# Redesigning a nanobody against a HEPN domain-containing protein

The target is a HEPN domain-containing protein from an unclassified Nitrospirota bacterium, and the sequence used may be just one domain of it.

Target sequence: MESKARDNMNAAQLLTINGLYDSSASRAYYAAYLAAWYHLSNIGIQPGHKTQKGCYYWRHDLFPELLCDEYKLVGPFQMEKFELLYSRRIKADYYIDRVEKEEAANSIQLASDFVLFFLDNKGNPE

Starting nanobody: QVQLQESGGGLVQAGGSLRLSCAASGSTSSIYAYGWYRQAPGKEREFVAGILRSGSTVYADSVKGRFTISRDNDTVYLQMNSLKPEDTAVYYCAAYRFDSRTFAIVEAYWGQGTQVTVSS

Computed backbone of the complex, before any changes:
């Protein structure tokens, strides 16, 4: 999961320099999502939901609130930033309206902050 | 640092196929992405396809379904099928180094290019 989170960050950068802002914003969100999942896994917390193919995953619509309210890993402002990443991924994947260059750049910055936070705090020293 | 050498260009009839190769040498262990770009006469260089260290790929809309990027160690390939005259260009390989902390691209390396000419 750690290498995939970093890989999606690199993908987002490559896409944005080439004007592919929708794909960039989608990759940025997924980088943050995977970094948070990696952190949760390292502290012994696993998702309880399955895809139709039987793979476990975190529900995207609930995940920011879970990180903030249930697990207390981020504050309300970080939760709102995570929600913004998710909403831009939804815009990128499902809406006719395009993600703008500045929105993609902001998504990259927000995702970078989450990736560094969750990968650097992968577990308690105990 | 990193040197890139493209090969496999040439003249091909419309509907035909070509496979481009890009051999990377030097300090390649820190390269996390490769790309193919093209530049037609009088046009700006445009992105064609990219491949990440993980094997994940991205494509420009104009080549989706016709072109396939792949990698075997330090050699990157572009399989071009169903070629059209508008695919005529000099094709460039690129390699990217990313900052591990900011994830920004800090260096880009470029090959000298290989000519692809698609006749109608």

The site is almost entirely helical. It includes much of the target's stretch from Ser3 to Asn18, the loop residue Leu20, Arg27, and a later patch of Ser112, Val115, Leu116 and Asp120. At the start, the binder's CDR2 lies against target Asp7, Ala11 and Leu15, its framework meets Asn18 and Leu20, and its CDR3 reaches from the early stretch to the later patch.

Both chains are numbered sequentially, not by an antibody scheme. Swaps are always in the binder, and each trial is compared with the incumbent, the best design so far. All structures and outcomes here are computed, and none has been confirmed by experiment.

Trial 1. Swapping Arg53 to Ser in CDR2 leaves predicted affinity about the same. The arginine has no stable contact with the target, and the serine only grazes target Asp7. In CDR3, Tyr96 loses its packing on target Ile17 and Phe98 on Gln13, at no evident cost. The starting design remains the incumbent.

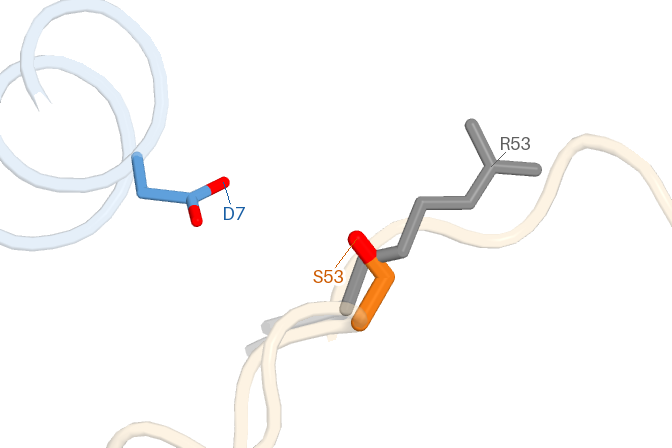
Arg53 to Ser beside target Asp7, with the old side chain gray, the new one orange and target residues blue. Here and below, any dashes link polar atoms that lie close in one sampled model; the discussion ignores those that don't recur across predictions.

Trial 2. Phe103 to Asp with Ala104 to Lys, both in CDR3, makes the design far less likely to bind, by the model. No reliable complex emerges. In the incumbent, Phe103 rests on target Arg6, Met9, Ser112, Val115 and Leu116, while Ala104 just brushes Gln13. Putting a charge on that largely nonpolar patch is the likelier problem, though the swaps are not separated. Both are dropped.

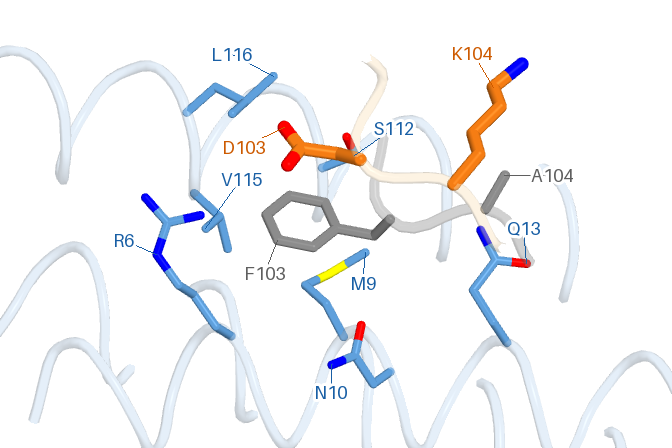
Phe103 to Asp and Ala104 to Lys, laid onto the incumbent's pose near target Met9, Gln13, Val115 and Leu116.

Trial 3. Ser54 to Asp in CDR2 and Tyr96 to Phe in CDR3 are together computed to be neutral. Position 54 trades a hydrogen bond to target Asp7 for a salt bridge with Arg27, and binder Leu52 slips off Asp7. Phe96 keeps the tyrosine's packing on target Leu14 but loses Ile17. A new salt bridge need not bring a net gain, and the incumbent stands.

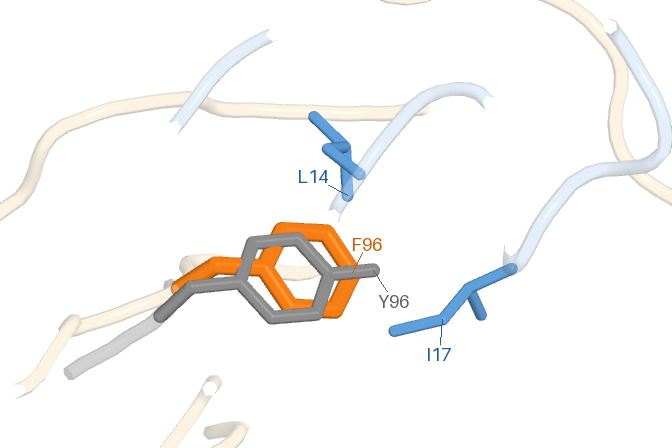
Tyr96 to Phe, with target Leu14 and Ile17.

Trial 4. With Leu52 to Phe and Arg53 to Ser in CDR2, predicted affinity is higher. Leucine packs on target Asp7 and Ala11, and the broader ring extends that coverage to Asn10 and Leu14. Ser53 now hydrogen-bonds to Asp7. Backbone hydrogen bonds also appear from binder Ser54, Thr57 and Thr102 to target Asp7, Arg27 and Gln13 respectively, while CDR3 sheds some packing. Since Ser53 alone was neutral, the ring probably drives the gain, perhaps with the serine's help. Both swaps enter the new incumbent.

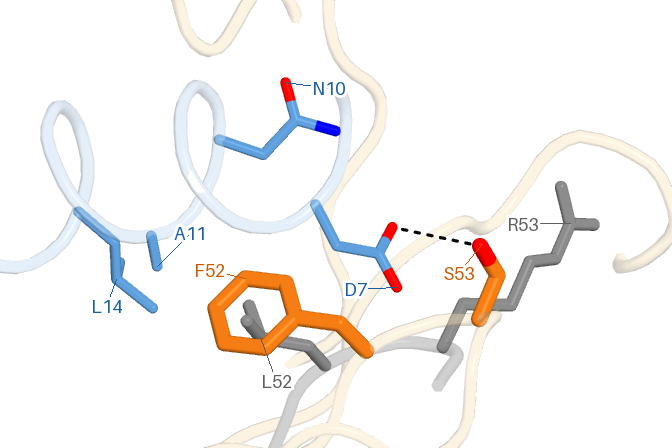
Leu52 to Phe and Arg53 to Ser, with target Asp7, Asn10, Ala11 and Leu14.

Trial 5. The pairing of Ser56 to Arg in CDR2 with Ile105 to Met in CDR3 underperforms badly in silico. The model cannot place it with confidence. Ser56 has no lasting target contact to lose, whereas Ile105 packs on target Leu14 and Ile17. A bulky arginine could crowd the interface, or a flexible methionine could fit those residues less well. This trial cannot say which, and neither is kept.

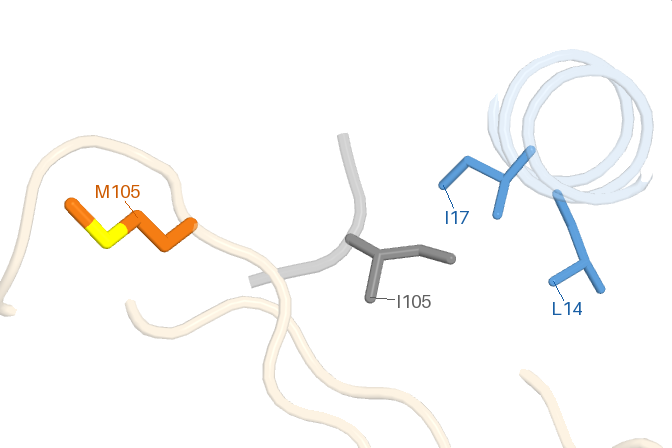
Ile105 to Met, laid onto the incumbent's pose beside target Leu14 and Ile17.

Trial 6. When Phe52 to Ala is combined with Phe103 to Tyr, predicted affinity is much lower. The docking is too uncertain to read new contacts. Alanine removes the ring covering target Asp7, Asn10, Ala11 and Leu14, and tyrosine brings a hydroxyl to the ring lying on Met9, Ser112, Val115 and Leu116. Either could be damaging, and the incumbent keeps both phenylalanines.

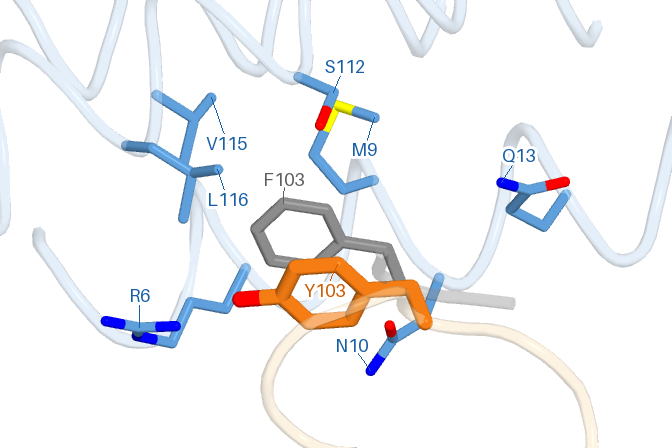
Phe103 to Tyr, laid onto the incumbent's pose near target Met9, Ser112, Val115 and Leu116.

Trial 7. Tyr96 to Asn, on its own, is computed to be strongly unfavorable. No dependable binding geometry is found. The tyrosine packs on target Leu14, as phenylalanine did in trial 3. A small polar amide is presumably a poor neighbor for a leucine, which offers its side chain no hydrogen bonds. Tyr96 stays.

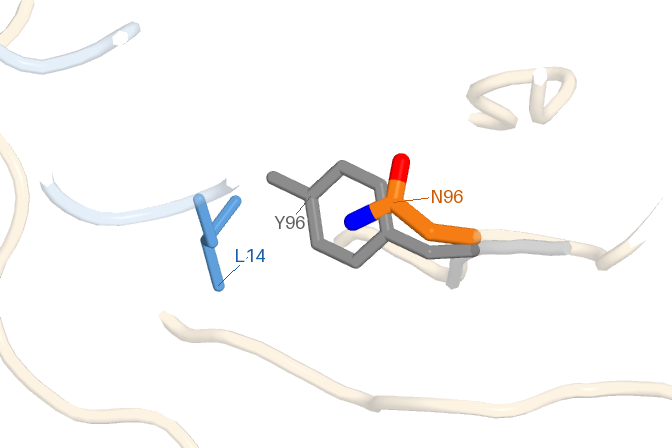
Tyr96 to Asn, laid onto the incumbent's pose beside target Leu14.

Trial 8. Ser56 to Thr in CDR2 outperforms the incumbent in silico. Where serine makes no consistent contact, threonine lightly touches target Asp7, Asn8 and Arg27, while binder Thr57 loses its backbone hydrogen bond to Arg27. These contacts hardly explain the gain, although a branched side chain may help steady the loop. Thr56 is carried forward.

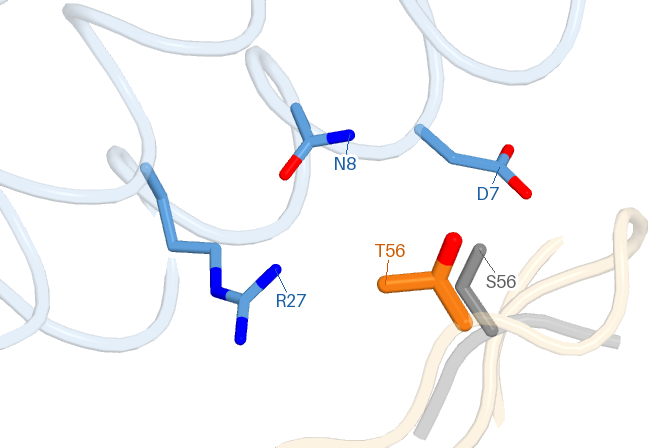
Ser56 to Thr, with target Asp7, Asn8 and Arg27.

Trial 9. After Ser100 to Asp in CDR3, the design is about as likely to bind, by the model. Both residues hydrogen-bond to target Arg6 through the backbone, which may be why the side chain matters little, and the new carboxylate forms no salt bridge. Binder Thr56 gains packing on target Asp7 as Ser54 loses it on Lys4. The incumbent is unchanged.

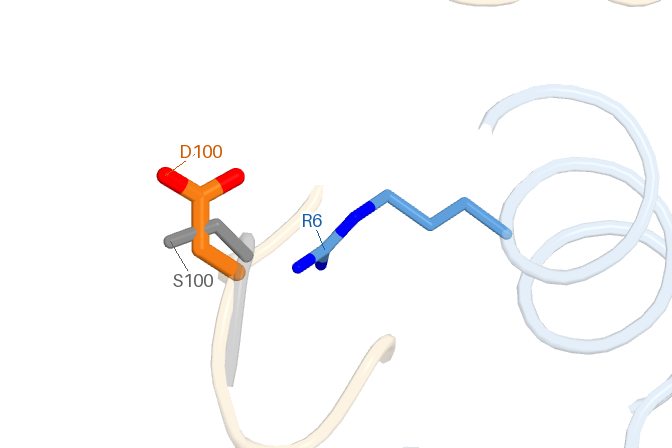
Ser100 to Asp, with target Arg6.

Trial 10. Predicted affinity is far lower with Tyr96 to Glu. As with asparagine, the model settles on no convincing complex. The tyrosine's packing partner is target Leu14, and holding a carboxylate there would probably strip it of water with nothing in return. The swap is discarded.

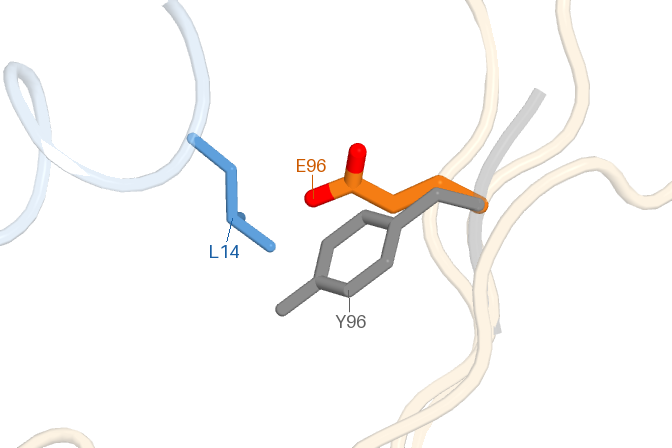
Tyr96 to Glu, laid onto the incumbent's pose beside target Leu14.

Trial 11. Ser53 to Thr is computed to be unfavorable. Serine hydrogen-bonds to target Asp7 through both side chain and backbone, but threonine holds no stable contact. Neighboring Ser54 also comes off target Ser3 and Lys4, though Ile105 regains Ile17. The extra methyl group may disturb how this part of CDR2 sits, so a swap that helps at position 56 does not transfer here. Ser53 is retained.

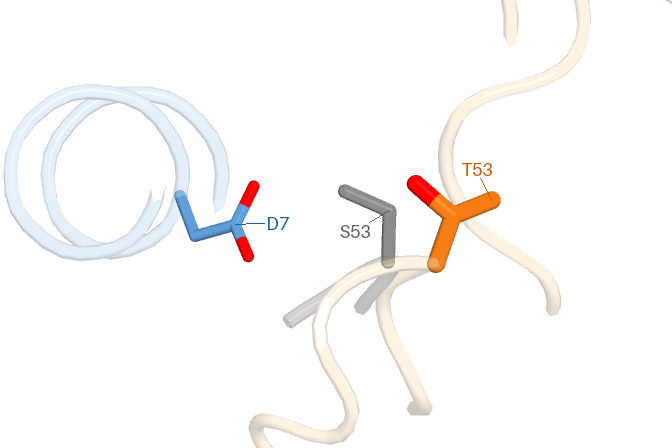
Ser53 to Thr, with target Asp7.

Trial 12. Ser54 to Gly in CDR2, together with Ala104 to Thr in CDR3, makes the design more likely to bind, by the model. Glycine gives up the serine's packing on target Ser3 and Lys4 and its side-chain bond to Asp7, and makes backbone hydrogen bonds to Lys4 and Asp7. Tyr32 in CDR1 now packs on and hydrogen-bonds to Asp7, while binder Ser53 loses its bonds to Asp7 and Thr102 its bond to Gln13. Thr104, like alanine, only skims Gln13. Glycine may let the loop settle closer to the helix, but neither swap is tested alone. Both join the incumbent.

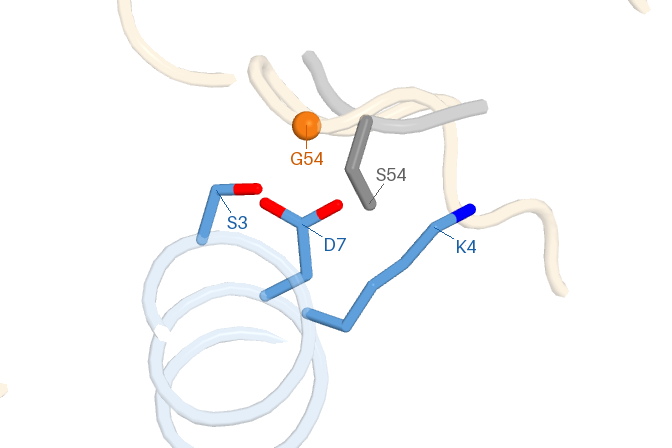
Ser54 to Gly, with target Ser3, Lys4 and Asp7.

Trial 13. Tyr32 to Asp in CDR1 plus Val106 to Ile in CDR3 performs on a par with the incumbent in silico. Asp32 loses the tyrosine's hold on target Asp7 and merely grazes Asn10, and neither residue at 106 engages the target. Binder Phe98 regains Gln13, while Phe47 loses Leu15 and Gly54 loses Lys4. The Tyr32 contacts therefore look dispensable, extensive as they are. Neither swap is adopted.

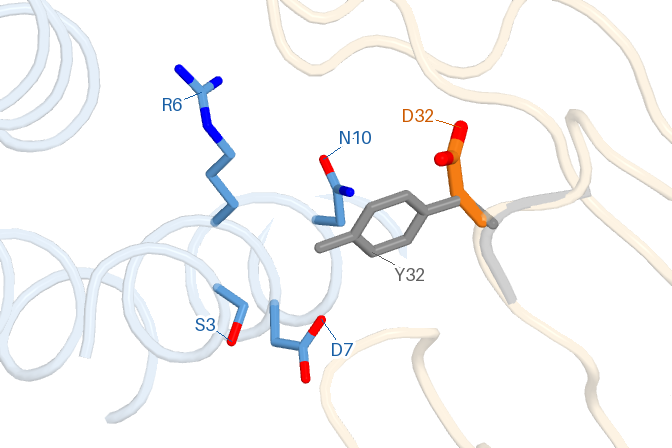
Tyr32 to Asp, with target Ser3, Arg6, Asp7 and Asn10.

Trial 14. Making Gly54 to Ser alongside Phe103 to Tyr is computed to be highly unfavorable. Tyr103 hydrogen-bonds to target Arg6 and packs on Arg6 and Met9, but abandons Ser112, Val115 and Leu116. Ser54 and Ser53 recover side-chain bonds to target Asp7, while binder Gly55 and Thr56 lose their backbone bonds to it. Earlier incumbents tolerated Ser54, so the ring's departure from its patch is the stronger suspect, although both swaps may contribute. The incumbent holds.

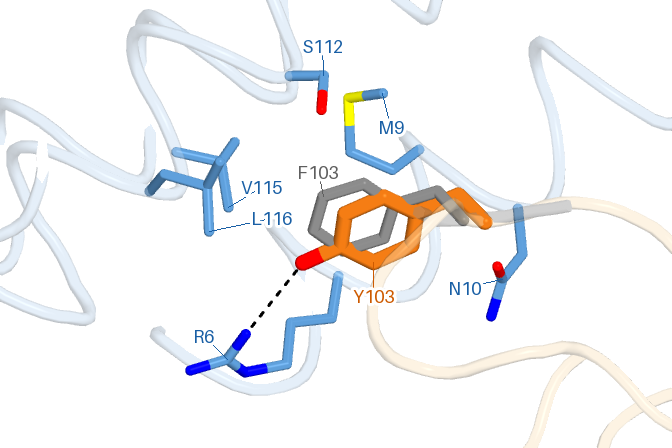
Phe103 to Tyr, with target Arg6, Met9, Ser112, Val115 and Leu116.

Trial 15. Reverting Phe52 to Leu gives lower predicted affinity. Leucine still packs on target Asp7, Asn10 and Ala11 but falls short of Leu14. Binder Tyr32 also lets go of Asp7, while Thr57 regains Arg27 and Tyr96 regains Ile17. This single swap shows that the ring contributes, plausibly through its longer reach along the helix. Phe52 stays.

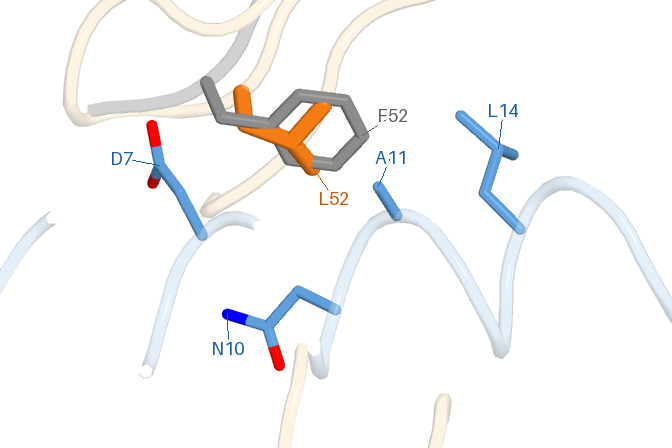
Phe52 to Leu, with target Asp7, Asn10, Ala11 and Leu14.

Trial 16. A design carrying Tyr32 to His and Tyr96 to Glu underperforms by a wide margin in silico. Its placement is unreliable, so we know only what the old residues touch: target Asp7 and Asn10 for Tyr32, and Leu14 for Tyr96. Glu96 alone was similarly harmful in trial 10 and could account for the result, which says little about histidine. Both are set aside.

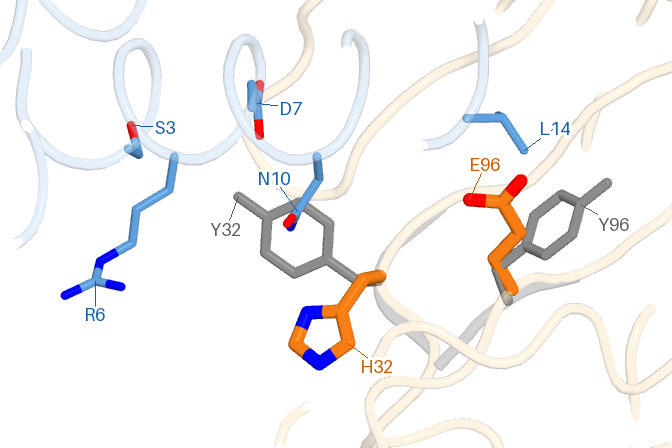
Tyr32 to His and Tyr96 to Glu, laid onto the incumbent's pose near target Asp7, Asn10 and Leu14.

Trial 17. Phe98 to Gln in CDR3 leaves the design less likely to bind, by the model. Packing on target Asn10 becomes a hydrogen bond to it, and binder Tyr32 loses its contacts with Asp7. Given trial 13, the lost ring seems the better explanation: an amide that already bonds well to water may gain too little to replace that packing. The incumbent keeps Phe98.

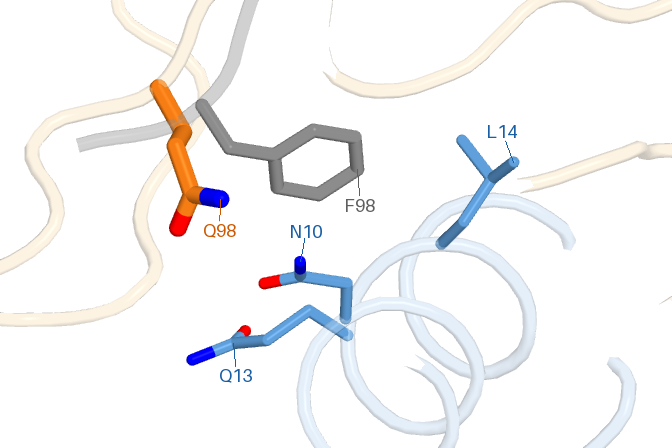
Phe98 to Gln, with target Asn10, Gln13 and Leu14.

Trial 18. With Tyr32 to Asp and Tyr96 to Val, predicted affinity is essentially unchanged. Asp32 again only brushes target Asn10, and Val96 has no persistent contact, even with Leu14. In the framework, Tyr37 loses packing on target Asn18 and Phe47 on Leu15. Because valine is tolerated here, the harm from asparagine and glutamate probably reflects their polarity more than the missing ring. The incumbent stays.

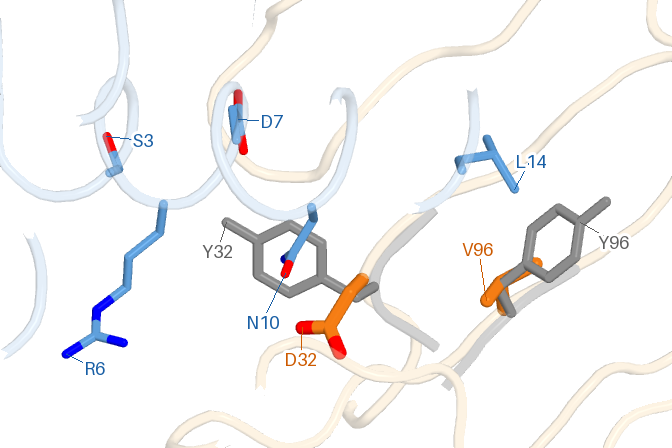
Tyr32 to Asp and Tyr96 to Val, with target Asp7, Asn10 and Leu14.

The best design overall is the incumbent from trial 12, which carries Leu52 to Phe, Arg53 to Ser, Ser54 to Gly, Ser56 to Thr and Ala104 to Thr. It far outperforms the start in silico, and its interface is modelled with confidence.

Final nanobody: QVQLQESGGGLVQAGGSLRLSCAASGSTSSIYAYGWYRQAPGKEREFVAGIFSGGTTVYADSVKGRFTISRDNDTVYLQMNSLKPEDTAVYYCAAYRFDSRTFTIVEAYWGQGTQVTVSS

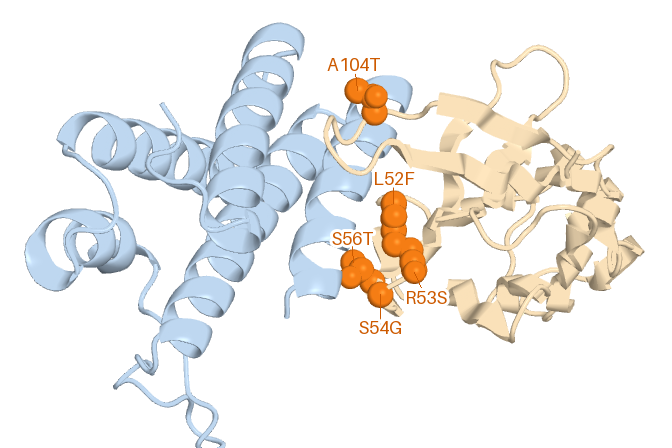
The whole final complex, with the target pale blue, the binder pale orange and side chains that differ from the start as orange spheres.

Against this target, the predictions favor an interface carried by phenylalanines. Binder Phe52 spans target Asp7 to Leu14 and does better than leucine, Phe98 covers Asn10 and does better than glutamine, and Phe103 sits on Met9, Ser112, Val115 and Leu116. Aspartate and tyrosine at 103 appear only in paired swaps, but every such design is predicted to bind far more weakly.

Around target Asp7, the predictions favor small CDR2 residues: serine over threonine at 53, threonine over serine at 56, and glycine at 54, whose benefit is not separated from that of Thr104. Binder positions 54 to 56 all hydrogen-bond to Asp7 through the backbone. Position 96, beside target Leu14, appears to need an aromatic or nonpolar side chain, while 32 and 100 tolerate aspartate. The final model also has binder Tyr37, Phe47 and Val58 against the target's Leu15, Asn18 and Leu20 region, and a salt bridge from binder Arg101 to target Asp120, though no trial tests these positions. Above all, the predictions argue against asparagine or glutamate at 96, and against giving up a well-seated ring's packing for a new hydrogen bond.